Mutational analysis of a minibinder against an archaeal dCTP deaminase

The target was dCTP deaminase from an unclassified member of Candidatus Altiarchaeales, possibly a single domain of the protein.

Target sequence: MIVSGRELVKFVENLIYEKRQVKGYEIDLTLRDIYEMEGKGSLDFGGSEYMASDRSRIEPVKRSEEGYGWWYLKPKTYLITLNETVKKGFIYFISPHPRLLRAGATHPTLVTMDWNPDYVLPLDVSEMGLNLKENARVSKLFALRIQI

Starting binder sequence: GLKEIKRIALKIAKAADDYIQANGYHNDDEPDPPAVQAAFNLYFIIKRFVKSGSKEDLKSVVYNIGKFLEELQ

Co-folded model of the target and the binder:
Amino acid sequence: MIVSGRELVKFVENLIYEKRQVKGYEIDLTLRDIYEMEGKGSLDFGGSEYMASDRSRIEPVKRSEEGYGWWYLKPKTYLITLNETVKKGFIYFISPHPRLLRAGATHPTLVTMDWNPDYVLPLDVSEMGLNLKENARVSKLFALRIQI
Amino acid sequence: GLKEIKRIALKIAKAADDYIQANGYHNDDEPDPPAVQAAFNLYFIIKRFVKSGSKEDLKSVVYNIGKFLEELQ
Repeated sequence: MIVSGRELVKFVENLIYEKRQVKGYEIDLTLRDIYEMEGKGSLDFGGSEYMASDRSRIEPVKRSEEGYGWWYLKPKTYLITLNETVKKGFIYFISPHPRLLRAGATHPTLVTMDWNPDYVLPLDVSEMGLNLKENARVSKLFALRIQI
Repeated sequence: GLKEIKRIALKIAKAADDYIQANGYHNDDEPDPPAVQAAFNLYFIIKRFVKSGSKEDLKSVVYNIGKFLEELQ
């Protein structure tokens, strides 16, 4: 059974603006940081040959007196982090926000038991590039109860 | 002083928050009206200024007040 936004919000911390982010059955999640991958990774069955790709944080550019940072992204895969912490309690899905999709980028829908600002997800930017502002609502969170 | 400036800024953030709640959409199929977006920008920069106390953030608060008033007409 899907969890209502009113119940779900009790498991989410560090919301930027709760009234806008909390919907009937989902919560919008917001962009924290963007990283560029710098090296080739490797992956095997046993993990002894596993190597994560190196990454470096991209500093956002403040354009003017407005005081907000922007990322001007090229067509490639980045890693991103989100501002919100999601506490264990349900099975969670973190999917791309519809506006992110319409703006020409995507990320995988993740199935997870929790989330925090240190976790990363890949962001694929289309051939047209993408501009992202600090705290952009890039993802949606929804949850299902575990029924035994 | 800085303490009084922060207190005044928080009153302005309250007004911006009230404007957002009265005029904002919850439907993501439509963009916010420009005045609502300006109100969000103002609200968030004030919260950052109150935490930092920095002159740079205060300058951004002043800028965003102007942008909000501009969008109101």

All structures and effects on binding described here were computed by a predictive model, and none was measured in the laboratory.

The first candidate, D17S/H26D, was predicted to bind about as tightly as the starting design, which remained the baseline. In the binder's first helix, S17 preserved the hydrogen bonding and packing of D17 against target Y17 and added a backbone hydrogen bond. In the following loop, H26 had made a backbone hydrogen bond to target K23, whereas D26 found no stable partner. Binder D28 also lost its links to target K23 and H97. The mutations may have offset each other, or each may have mattered little.

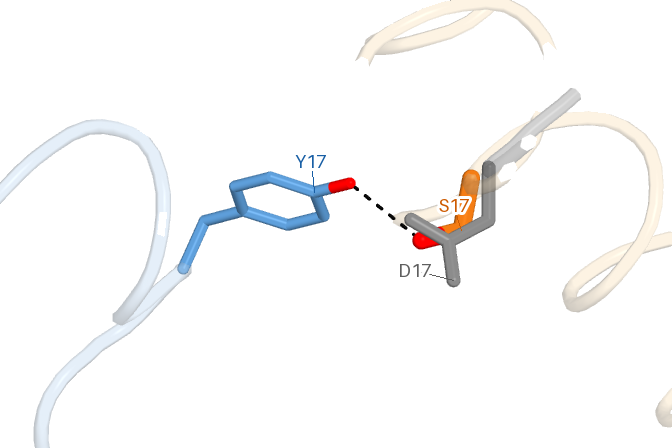
D17S beside target Y17, with the old side chain in gray, the new one in orange and target residues in blue. Throughout, dashed lines are the polar contacts of just the one model drawn; the discussion ignores those that don't recur across predictions.

With P31A present, the binder's modelled hold on the target stayed about the same. Proline and alanine alike only grazed target R99, so the rigid proline ring seemed dispensable at this loop position. A salt bridge between binder E56 and target K62 disappeared without evident cost.

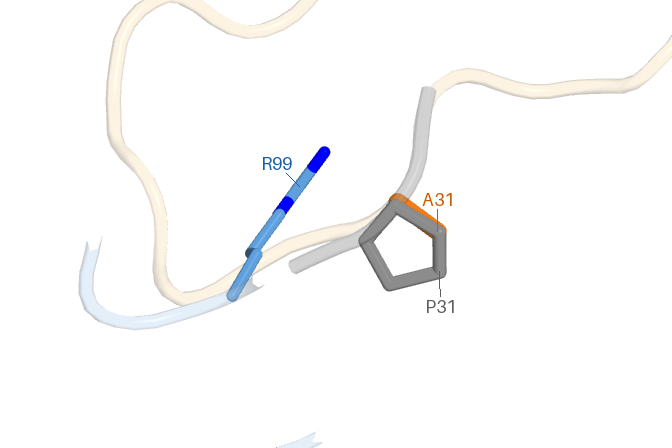
P31A beside target R99.

Adding Q21M/L42Q was expected to make little difference to binding. Q21, in the first helix, had only brushed target Y17 and K19; methionine packed against K19, and binder D17 gained a salt bridge to the same lysine. In the second helix, position 42 remained at the fringe of target Y68 with either side chain. The baseline was unchanged.

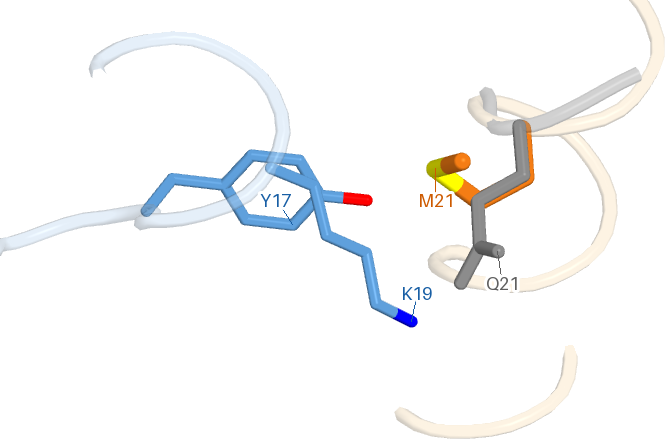
Q21M beside target Y17 and K19.

When D17V/F40H was tried, predicted binding dropped. D17 had hydrogen-bonded to target Y17, and F40, in the second helix, had packed against target Y17 and R20. The candidate could not be placed on the target with confidence, so its new contacts were unknown. Removing a hydrogen-bonding side chain or making a packing residue more polar could each have contributed.

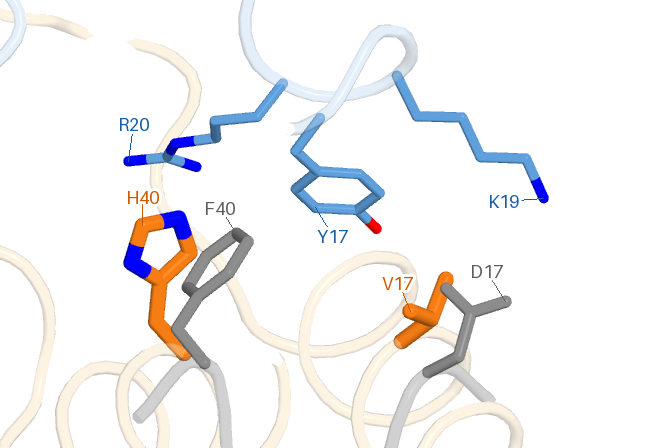
D17V/F40H with target Y17, K19 and R20.

N27D probably left affinity about where it had been, according to the model. The loop asparagine had made only glancing contact with target R99, and the aspartate made no lasting contact at all. An added negative charge apparently achieved little without a partner, and the mutation was not retained.

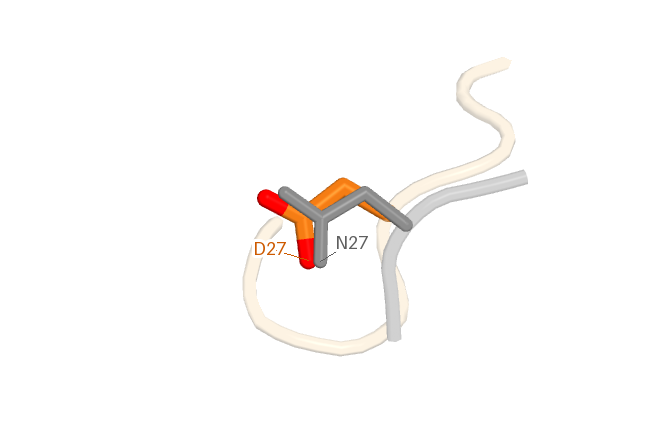
N27D, with no target residue close enough to be drawn.

With Q21R/F40R in place, the predicted hold on the target loosened greatly. Q21 had lain at the edge of target Y17 and K19, and F40 against Y17 and R20, but the model gave no reliable arrangement for the mutant. Both mutations introduced positive charge near target K19 and R20, making repulsion a plausible cause, although their effects could not be separated.

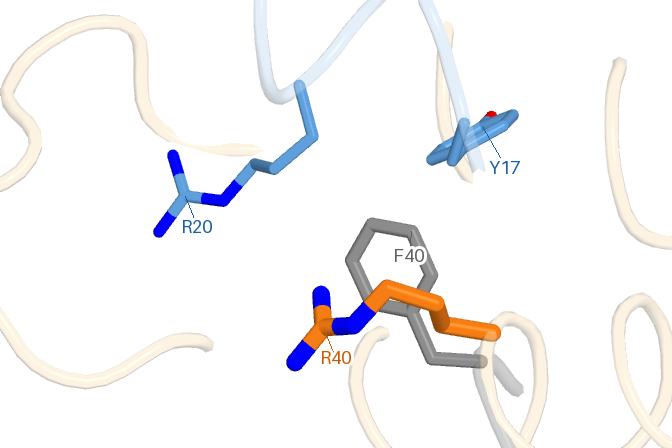
F40R beside target Y17 and R20.

Introducing F40V was expected to leave binding essentially as it was. The smaller valine gave up the ring's packing against target Y17 and R20, and lay only marginally against R20 and Y68. Meanwhile, binder I20 packed against target R20 and binder D17 formed a salt bridge with K19, which may have compensated. An aromatic ring thus seemed unnecessary at position 40. The starting design was still the baseline.

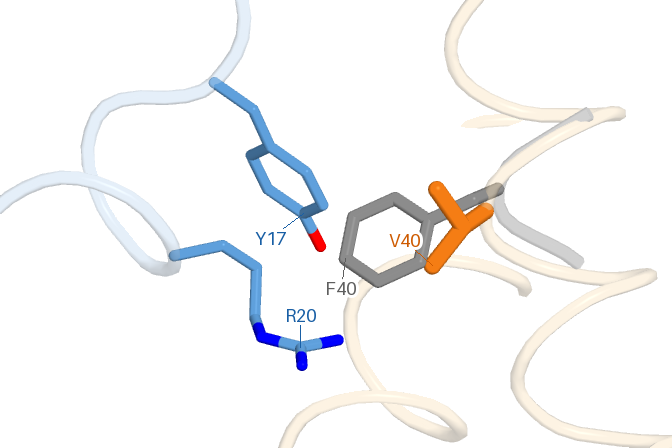
F40V beside target Y17 and R20.

For H26D/F44M, computed binding rose sharply, and this candidate became the baseline. In place of the backbone hydrogen bond from H26 to target K23, D26 packed against target R20 and formed salt bridges with R20, K23 and R137. A carboxylate suited this basic cluster, despite lying near the target's own D28. In the second helix, M44 kept the packing of F44 against target I16 and Y68 but no longer reached Y17.

The salt bridges offered an attractive explanation, yet H26D had formed none when paired with D17S. The flexible methionine may have allowed the loop to settle differently, but neither mutation was tested alone, and the gain belonged to the pair.

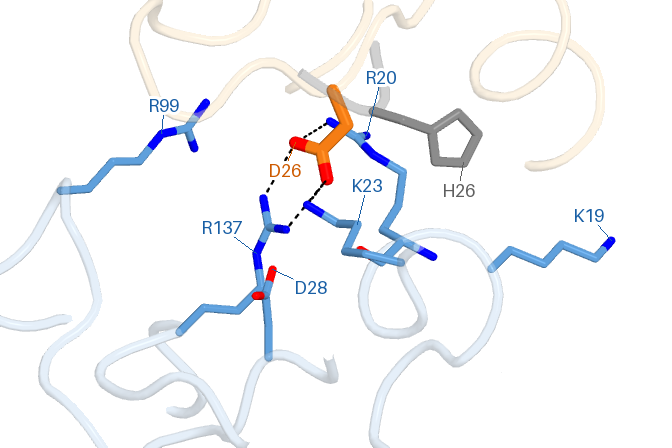
H26D with target K19, R20, K23, D28, R99 and R137.

D28N was predicted to leave the binder less tightly bound than this baseline. The binder's loop aspartate had formed salt bridges with target K23 and K140, packed against H97 and made backbone hydrogen bonds to R99 and R102. Asparagine kept only the bond to R102. Since the two side chains are similar in size, the charge was probably what held this position, outweighing any repulsion from target E26 and D28. The mutation was discarded.

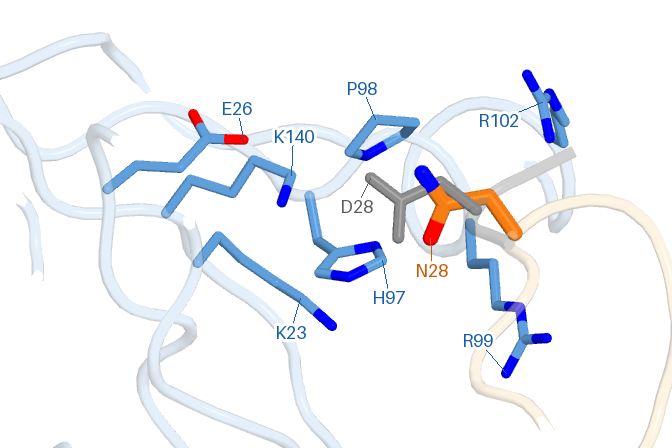
Binder D28N with target K23, E26, H97, P98, R99, R102 and K140.

In the presence of D29G/R48D, the modelled interaction weakened severely, and the baseline stood. Glycine removed the loop's salt bridge from D29 to target R102. In the second helix, R48 had hydrogen-bonded to the backbone of target G67 and paired with E134, whereas D48 made only a hydrogen bond to Y68. Each mutation therefore removed a favorable charge pair, and either could have driven the decline.

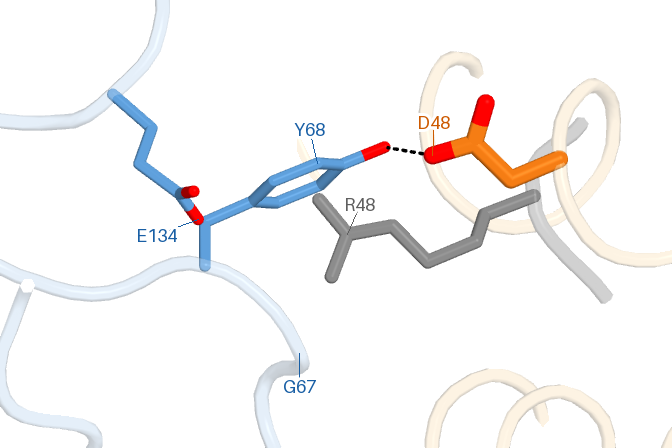
R48D with target G67, Y68 and E134.

Adding N64K was expected to weaken binding. In the third helix, N64 had hydrogen-bonded to the backbone of target E66; lysine instead packed against that residue and formed a salt bridge with it. Binder N41 also lost contact with target Y68 and K133. An exposed salt bridge may have been a poor exchange for a short amide fitted to the target backbone, and N64 was kept.

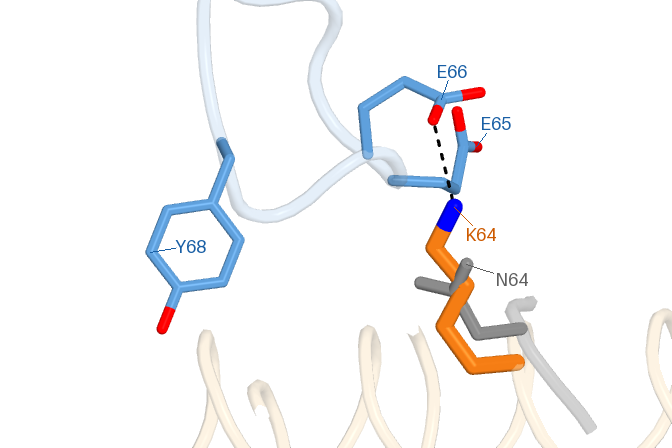
N64K with target E65, E66 and Y68.

When I45A was tried, binding fell in the model. I45, in the second helix, had packed against target Y68 and made a backbone hydrogen bond to it, while alanine merely grazed target E66. New contacts from binder N41 and R48 to E66 did not make up the difference. The tyrosine seemed to need a substantial nonpolar neighbor here, and the baseline was retained.

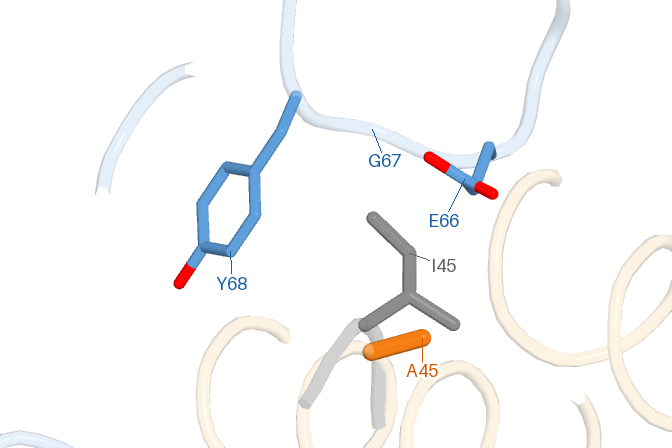
I45A with target E66, G67 and Y68.

F40I left the binder with higher predicted affinity and was carried into the baseline alongside H26D/F44M. Isoleucine packed against target Y17, as phenylalanine had. Nearby, binder N41 exchanged its backbone hydrogen bond to target Y68 for a hydrogen bond to E66, and M44 gained a backbone bond to Y68; in the loop, binder D28 lost its salt bridge to K23. These contacts did not clearly explain the gain. Isoleucine may have fitted more compactly than the ring while retaining the reach to Y17 that valine had lacked in the starting design.

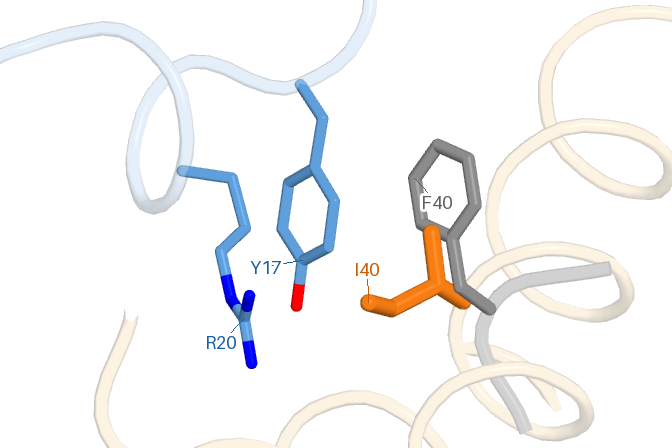
F40I beside target Y17 and R20.

With D26N/M44F present, the predicted hold on the target became far looser, and the candidate was set aside. N26 packed against target R20 and K23 and hydrogen-bonded to R137 and the R20 backbone, but being neutral it could not keep the salt bridges of D26. F44 regained packing against target Y17 while still touching I16 and Y68, and binder I40 lost its own contact with Y17. The result supported the combination of D26 and M44, again without separating their contributions.

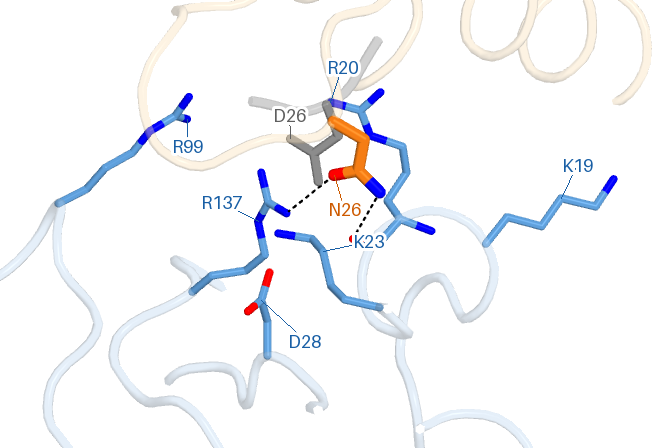
D26N with target K19, R20, K23, D28, R99 and R137.

Introducing I45R was expected to make binding much weaker. Arginine still packed against target Y68, and it also contacted G67 and hydrogen-bonded to the backbone of E66 and G67. However, binder R48 lost its bond to G67, and M44 its backbone bond to Y68. The long, charged side chain may have displaced its neighbors from this target loop. Taken with I45A, this suggested that a medium-sized hydrophobic residue fitted best, and I45 stayed.

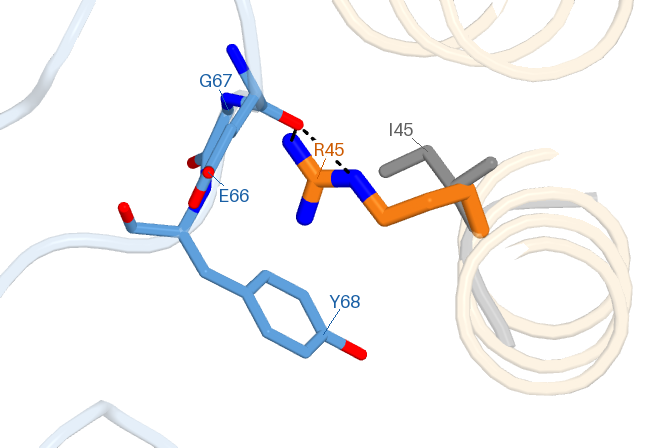
I45R with target E66, G67 and Y68.

For R48V, computed binding declined. Although close to the like-charged target K62, R48 had hydrogen-bonded to the G67 backbone and packed against Y68. Valine, short and without a side-chain hydrogen-bond donor, made no persistent contact with the target. Binder D26 also lost its salt bridge to target R20. Arginine's reach and polar tip appeared useful here, so the baseline was kept.

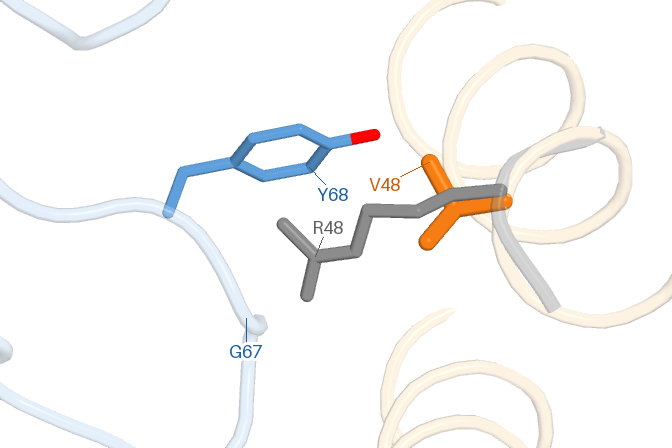
R48V with target G67 and Y68.

The best design overall carried H26D/F40I/F44M. It was predicted to bind far more tightly than the starting design, and its interface was modelled with confidence.

Final binder sequence: GLKEIKRIALKIAKAADDYIQANGYDNDDEPDPPAVQAAINLYMIIKRFVKSGSKEDLKSVVYNIGKFLEELQ

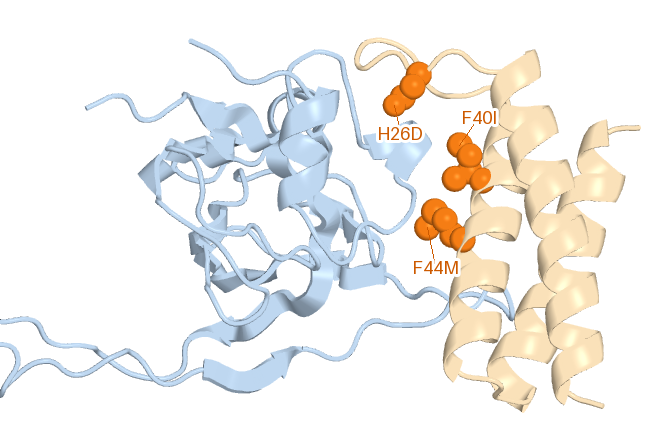
The whole final complex, with the target in pale blue, the binder in pale orange and the side chains that differ from the start as orange spheres.

Against this target, the predictions favored an acidic binder loop facing the basic surface. D26 paired with target R20, K23 and R137, D28 with K140, D29 with R102 and D32 with R20, while D17 in the first helix engaged Y17 and K19. The importance of charge was clearest at binder position 28, and the benefit of D26 was seen only together with M44. Positions 27 and 31 tolerated the changes tried.

In the second helix, the predictions favored medium-sized, nonaromatic hydrophobic side chains: I40 against target Y17, M44 against I16 and Y68, and I45 against Y68. The target loop from E65 to Y68 was best met by side chains able to hydrogen-bond to its backbone, notably binder R48 and N64. The models argued against neutralizing the loop's salt-bridging aspartates, shrinking positions 45 or 48, and placing long positive side chains at 45 or 64, or at 21 and 40 together, even where such a residue offered new contacts.